Researcher: The site that interests me features a tryptophan, a broad aromatic side chain in a loop near the N-terminus of Immunity protein 53 from Hyphomicrobiales. The binder is an antibody Fv.

The target, possibly one domain of the protein: MDLRWSINLLEDGAVVTQDGEYLGTWGIDESDAIYEFTPDGAADPLLCSGFVKFLCDHIKQWHSQQQSGGA

The starting Fv: VH: QVQLVQSGAEVKKPGASVKLSCKASGFTSTNIVISWVRQAPGQGLEWMGEILLSEGMANYAQKFQGRVTITADTSTSTAYMELSSLRSEDTAVYYCARGIIVARGRGVVILSVYLESWGQGTLVTVSS VL: DIQMTQSPSSLSASVGDKVTITCHASQGISSLLAWYQQKPGKAPKPLIYAASSLQSGVPSRFSGGGSGADYTLTISSLQPEDFATYYCQQSSSDSYTFGQGTKVEIK

A model of the two together, with the target as the first chain:
């Protein structure tokens, strides 16, 4: 499996980092217009975008904030 | 038709900042990806970063991280690029370009980006 | 960052010649590569995306090929209007990089 980006979307709905860390799931919303990310363990989508590329960018930013919260 | 109109030429001293604009017109929505690419005199092309206008989400090339800020005004369909701490080697023509994102699956979603439409370029000259 | 190296840096050719420009990536890029043409004083324009897909309006004498880390742009019969500099660009990572360019001069 070629995980070439910081955030990778797998066709099975998984979201993983370049190092293979599982972050949650992605999919398209009910309107078939918006891509959504649901963090692992969450009941509802947290992030969305009209482009899968920019959904990944939102997830990258969110994930980065999660890791820096221990300052 | 689709057009990217850039702001005019700038002359700056070392240590200053410059902020350039790129107005997108002729598009049917603000779901537009704008990249900034520069070209020093006699040199090649250098990608600086990108932004999705509708969301204001920006990404930067590592070389420019910390010196470049790309922003958007969705009400005017305009992207801005600000480069700080200017040096003489920042003298270049700065282009904005519309990115097209092509996604395809092969177990992992593969994301291809290419620059379909380009602005005319803005010359920034940094000299003492 | 993925380094992109074009060969040759420049070339001279006659109208009607077949011209081949190569682009080598420092790692495999899975055909996530575009080619651009730039004439002096003008913005670049796209020719090829996804390594081999011809942009709308681009003459059929232009073609792209390759895989893995090695890609080519071919002009099957060089025309006077093809006098330009050509750039490859990868989008296989979070950051995009261009080759250094290949200047094509008409004899």

Modeller: That tryptophan is W5, and the site also includes a strand around L9 and a helix carrying K53, F54 and D57. Numbering is sequential along each chain. Binder residues are marked VH or VL, and the rest are the target's. Each mutant is compared with the parent, the best design so far. Every structure and outcome here is computed, not measured.

Researcher: Is VH N59R, in CDR-H2, expected to increase affinity for the target?

Modeller: No, a decrease is expected. The asparagine rests against D57 and hydrogen-bonds to it. Arginine might seem a natural partner for an aspartate, but the mutant has no reliably predicted binding arrangement, so I can't say what goes wrong.

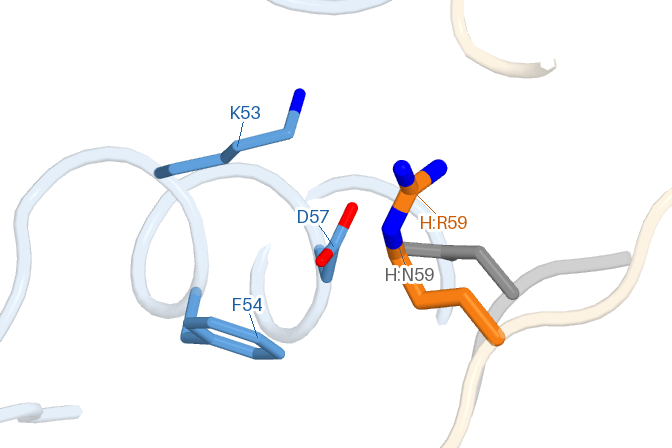
VH N59R beside target K53, F54 and D57, with the old side chain gray, the new one orange and target residues blue. Each close-up shows one of several predicted models, with close polar atoms joined by dashes; some don't hold up in repeat predictions, and the text doesn't count them.

Researcher: What would you expect VL S91Y, in CDR-L3, to do to binding strength?

Modeller: Probably weaken it. The serine only grazes W5, and with tyrosine the placement of the antibody becomes uncertain. There may be no room for a ring, though the contacts don't establish that.

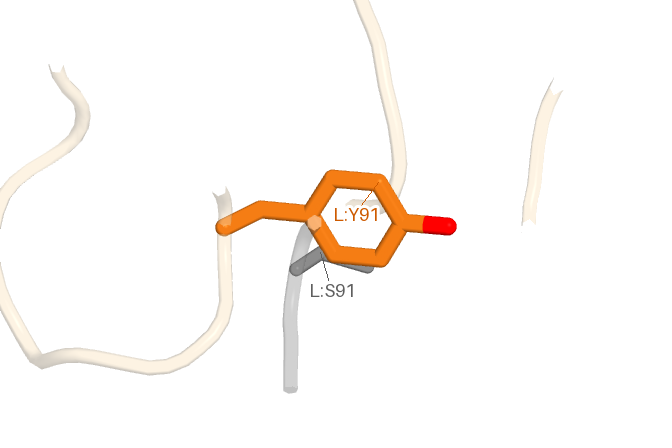
VL S91Y, with no target residue near enough to be drawn.

Researcher: True or false: with VL S92L, next door, predicted binding falls below the parent's.

Modeller: True, it is predicted to bind less well. The serine hydroxyl hydrogen-bonds to R4, which a leucine side chain cannot do. That loss is a plausible cause, but the mutant complex is too uncertain to inspect.

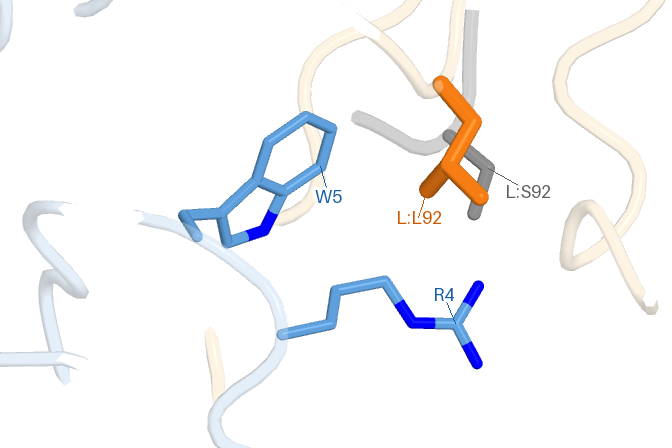
VL S92L with target R4 and W5.

Researcher: Should VH V33Y, in CDR-H1, raise the affinity?

Modeller: No, I expect it to fall. Valine makes a compact hydrophobic contact with F54 on the helix. Tyrosine yields no dependable arrangement, perhaps because it is too large for a spot that valine already fills.

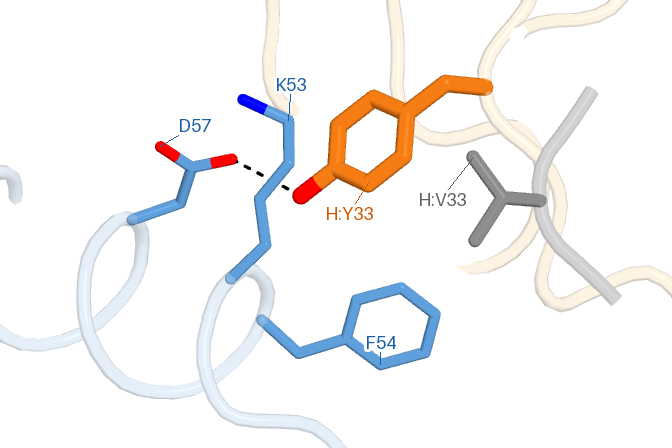
VH V33Y with target K53, F54 and D57.

Researcher: What do you expect from VH E55Y, in CDR-H2?

Modeller: Probably weaker binding. The glutamate lies against S49 and hydrogen-bonds to S49, H58 and the backbone of G50. Tyrosine is unlikely to reproduce a carboxylate's network, and the mutant's position on the target is left unresolved.

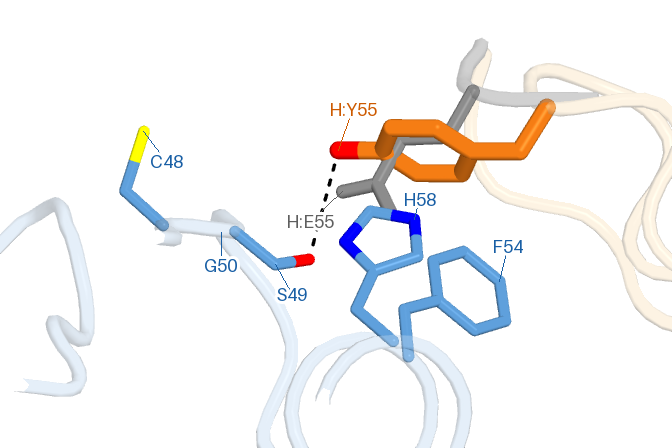
VH E55Y with target S49, G50, F54 and H58.

Researcher: True or false: VH V109I, in CDR-H3, leaves the Fv with lower predicted affinity than the parent.

Modeller: False; it is predicted to bind better, and this mutant becomes the parent. Both residues form a backbone-to-backbone hydrogen bond with L9 and nestle against L9 and W26. The partners don't change, so I can only infer that the extra carbon fills this hydrophobic patch better while the branched shape still suits strand pairing.

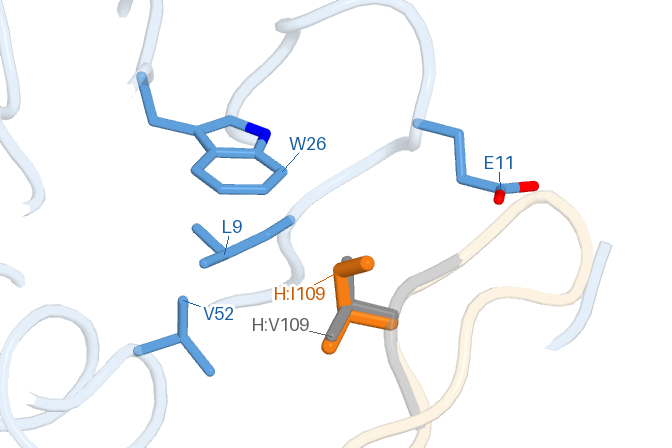
VH V109I with target L9, E11, W26 and V52.

Researcher: Is VH L52F, in CDR-H2, expected to improve affinity?

Modeller: No, a large decrease is expected. The leucine sits against both F51 and F54. Another aromatic ring sounds compatible, yet the mutant has no trustworthy binding geometry. Shape may matter here as much as hydrophobicity, with a rigid ring unable to fit where leucine does.

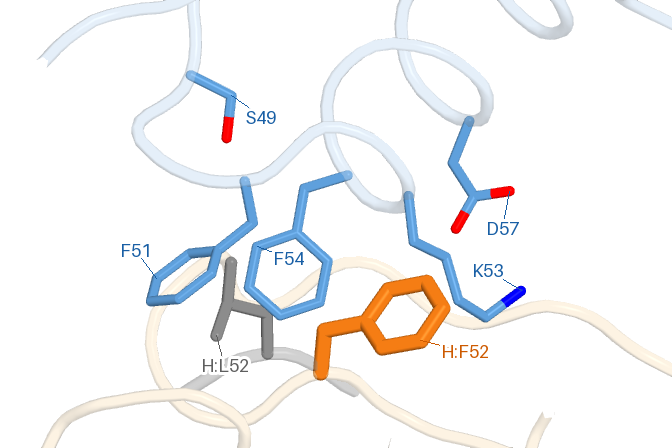
VH L52F with target F51, K53, F54 and D57.

Researcher: What would VL S92W do to the predicted strength of binding, if anything?

Modeller: Probably weaken it. Tryptophan leans on R4 and its backbone hydrogen-bonds to W5, but the serine's bond to R4 is gone. Nearby contacts shift too: VH L111 leaves W5, VL G28 loses its backbone bond to R4, and VL D94 comes near the like-charged D57. Taken with the leucine result, this suggests that VL position 92 prefers a small polar residue.

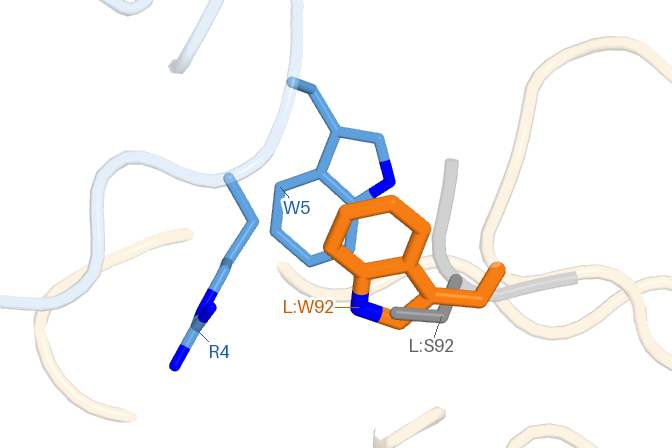
VL S92W with target R4 and W5.

Researcher: True or false: with VH G107M, in CDR-H3, the Fv is expected to bind less well than the parent.

Modeller: True, weaker binding is predicted. The glycine's backbone hydrogen-bonds to both the backbone and the side chain of E11. Methionine keeps the backbone pairing but loses the side-chain bond, and VH N59 slips off D57. Glycine's flexibility may be what lets the loop engage E11 fully.

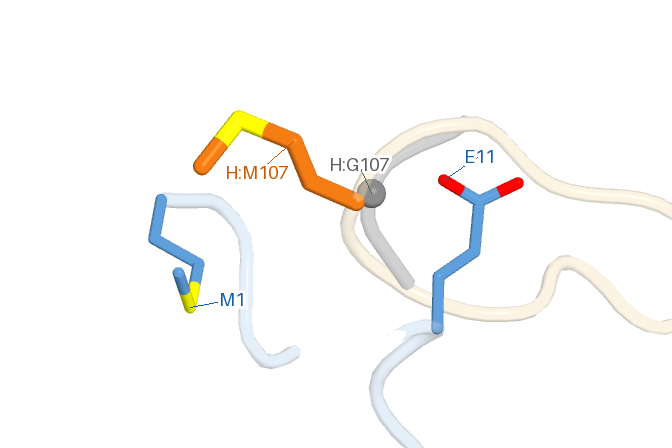
VH G107M with target M1 and E11.

Researcher: Is an increase in affinity expected from VL D94L, in CDR-L3?

Modeller: No, a decrease. The aspartate hydrogen-bonds to the side chain and backbone of S6 and forms a salt bridge with K60. Leucine gives all that up and merely brushes K53 and D57. VH V113 picks up K53, but other VH contacts with W5, D57 and Q61 disappear. This polar spot appears to need its carboxylate.

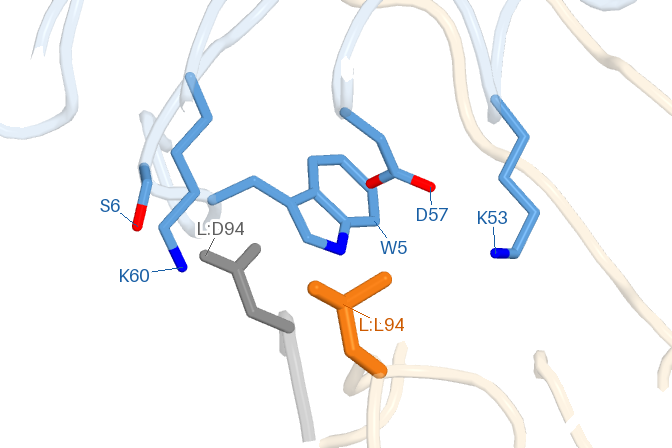
VL D94L with target S6, K53, D57 and K60.

Researcher: What would you expect VH G107Y to do to binding?

Modeller: Probably weaken it. The ring gains contact with M1 and L10, and the backbone pairing with E11 survives. As with methionine, though, the bond to the E11 side chain is lost. The added surface apparently doesn't make up for what glycine allows.

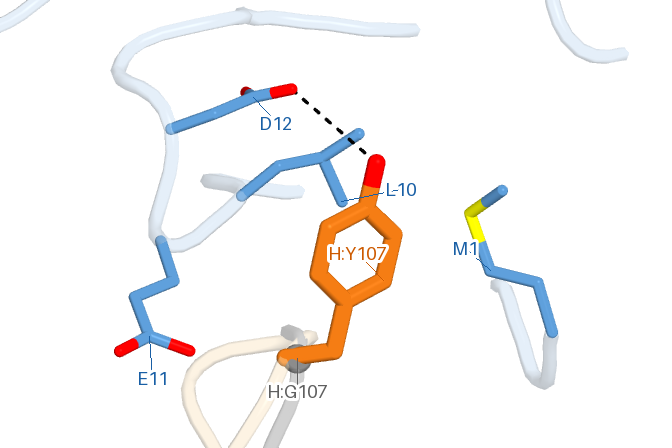
VH G107Y with target M1, L10 and E11.

Researcher: True or false: with VH L111F, in CDR-H3, predicted binding no longer matches up to the parent's.

Modeller: False; it is predicted to bind far better, and this is the new parent. Leucine touches W5 and K53. Phenylalanine keeps those and reaches V52 and C56 as well, while VH V33 gains contact with F51. The ring seems to fill a hydrophobic hollow between the tryptophan and the helix that leucine leaves partly empty.

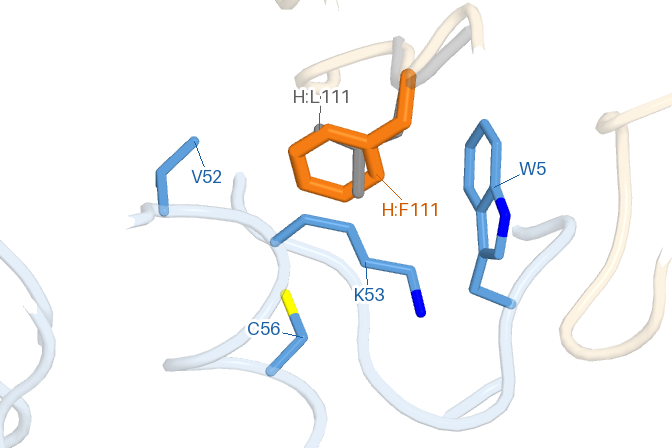
VH L111F with target W5, V52, K53 and C56.

Researcher: Is VH E55L expected to increase the affinity?

Modeller: No, a large drop is expected. The glutamate's hydrogen bonds to S49, G50 and H58 vanish, leaving only a glancing contact with H58. VH V33 also loses F51, and VL S93 loses its backbone bond to W5. Since neither tyrosine nor leucine serves here, the polar network is probably what counts.

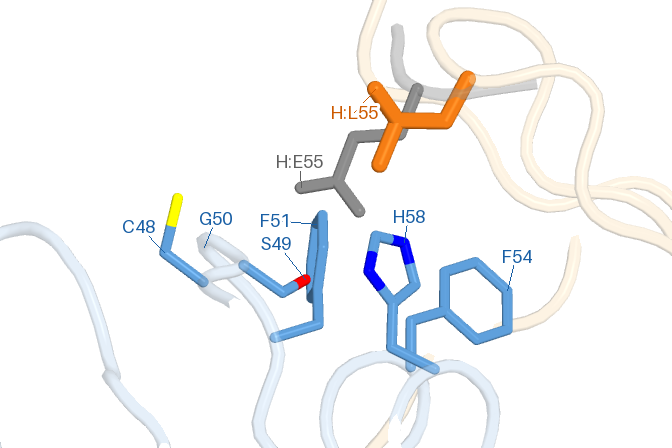
VH E55L with target S49, G50 and H58.

Researcher: What do you expect VH N31R, in CDR-H1, to do to binding strength?

Modeller: Probably next to nothing, so the parent stays. Arginine lies against F51 as asparagine does, while VH I101 loses its contact with that ring. The new charge finds no salt-bridge partner, which may explain why it brings no advantage.

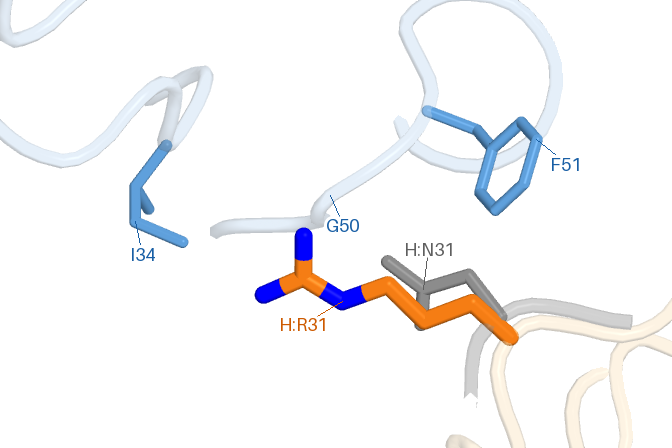
VH N31R with target I34, G50 and F51.

Researcher: True or false: VH I110E, in CDR-H3, lowers predicted affinity relative to the parent.

Modeller: False; stronger binding is predicted, and the edit is carried forward. Isoleucine rests on W5. Glutamate keeps that contact, presumably through its methylene groups, and adds a salt bridge with R4. VL S30 loses its hydrogen bond to R4, but the charge pair seems to be worth more.

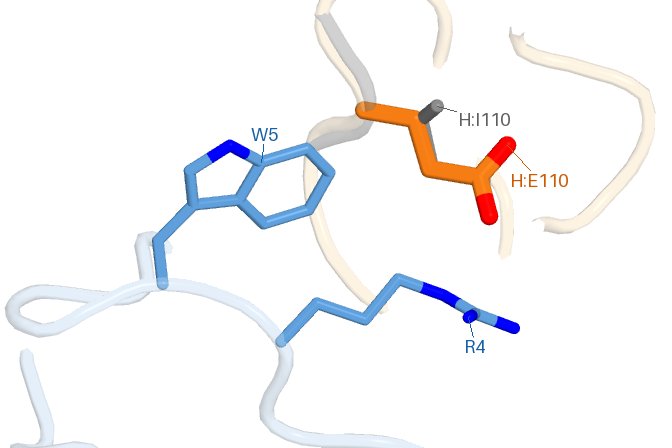
VH I110E with target R4 and W5.

Researcher: Should we expect higher affinity from VH I51F, in CDR-H2?

Modeller: No, lower. Isoleucine hardly reaches F54, and phenylalanine has no lasting contact with the target. Its neighbours rearrange: VH V33 and VH L52 lose target F51, and VH E50 loses F54, while CDR-H2 gains other contacts with F54, D57 and Q61. I infer an indirect effect, with the larger residue reshaping the loop.

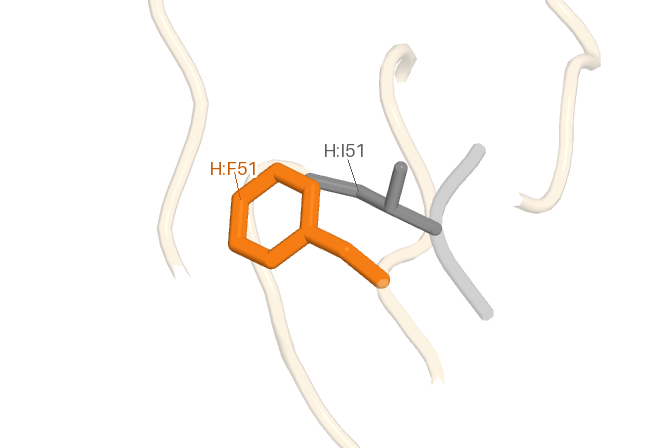
VH I51F, with no target residue within drawing range.

Researcher: What would you expect from VH F111L, which restores the original leucine?

Modeller: Probably weaker binding. Leucine holds on to W5 and K53 but no longer reaches V52 or C56. That supports the idea that the ring fills the hollow, and its predicted benefit persists with VH E110 beside it.

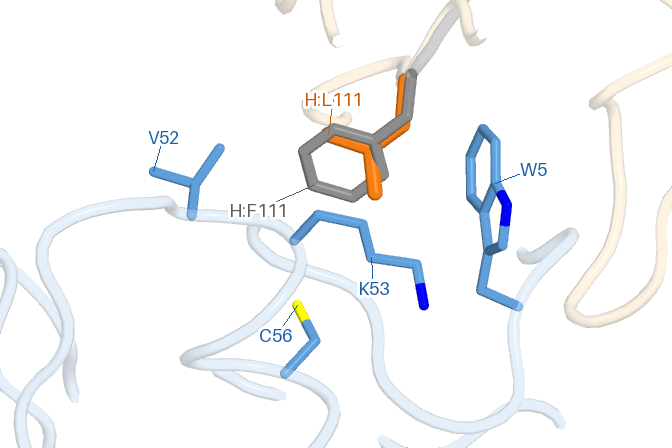
VH F111L with target W5, V52, K53 and C56.

Researcher: True or false: with VL I29Q, in CDR-L1, the Fv is predicted to bind less well than the parent.

Modeller: True, a decrease is predicted. Either residue only skims R4, so the direct contact explains little. Elsewhere, VL L32 loses W5, VH F111 loses V52 and VH V33 loses F51. The isoleucine may support CDR-L1 from within, a job a polar glutamine would do poorly.

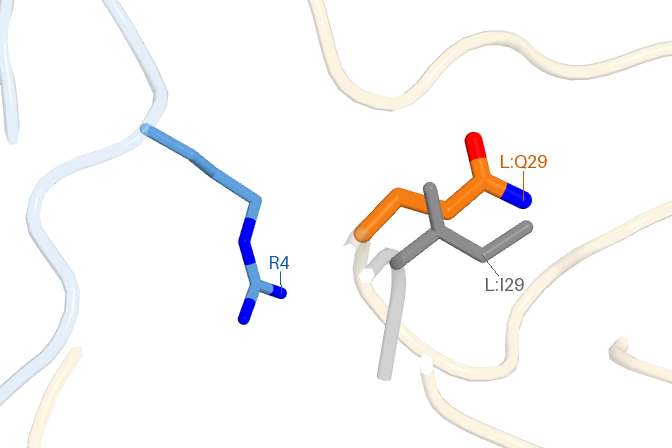
VL I29Q with target R4.

Researcher: Which design comes out best overall?

Modeller: The one carrying VH V109I + I110E + L111F, all adjacent in CDR-H3. It is predicted to bind far better than the starting Fv, with a confidently modelled interface, though whether it really binds is unknown.

Its sequence: VH: QVQLVQSGAEVKKPGASVKLSCKASGFTSTNIVISWVRQAPGQGLEWMGEILLSEGMANYAQKFQGRVTITADTSTSTAYMELSSLRSEDTAVYYCARGIIVARGRGVIEFSVYLESWGQGTLVTVSS VL: DIQMTQSPSSLSASVGDKVTITCHASQGISSLLAWYQQKPGKAPKPLIYAASSLQSGVPSRFSGGGSGADYTLTISSLQPEDFATYYCQQSSSDSYTFGQGTKVEIK

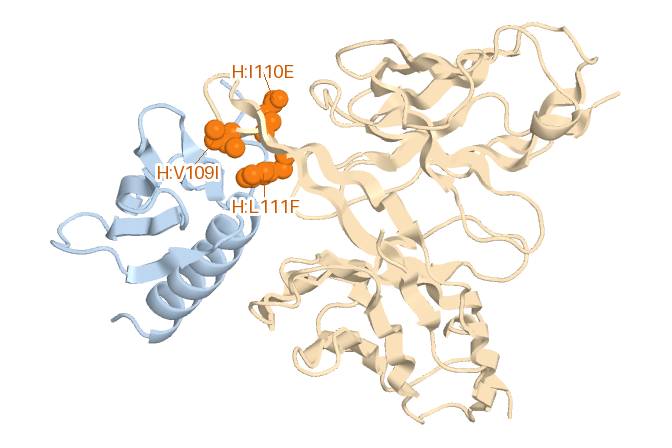
The whole final complex, with the target pale blue, the binder pale orange and the side chains that differ from the start as orange spheres.

Researcher: So what does this target want from a binder?

Modeller: The predictions favor a CDR-H3 that pairs with the target's backbone at L9 and E11 and matches its side chains to the surface alongside. That means glycine at VH 107, isoleucine at VH 109 against L9 and W26, and glutamate at VH 110 for R4. Above all, it means phenylalanine at VH 111, between W5 and the helix residues V52, K53 and C56.

Against target F51 and F54, they favor the compact aliphatic side chains of VH V33 and VH L52. Around that patch, they favor keeping the polar partners: VH E55 for S49, G50 and H58, VH N59 by D57, VL S92 for R4, and VL D94 for S6 and K60. VH E50 forms a salt bridge with K53, though no mutant tests it, and VH 31 takes asparagine or arginine about equally well.

The predictions argue against trading those polar partners for hydrophobic bulk, putting large side chains at VH 107, or adding rings at VH 33, VH 52 or VL 91. They also favor leaving VH I51 and VL I29 alone, since these residues make little contact themselves but seem to hold their loops in shape.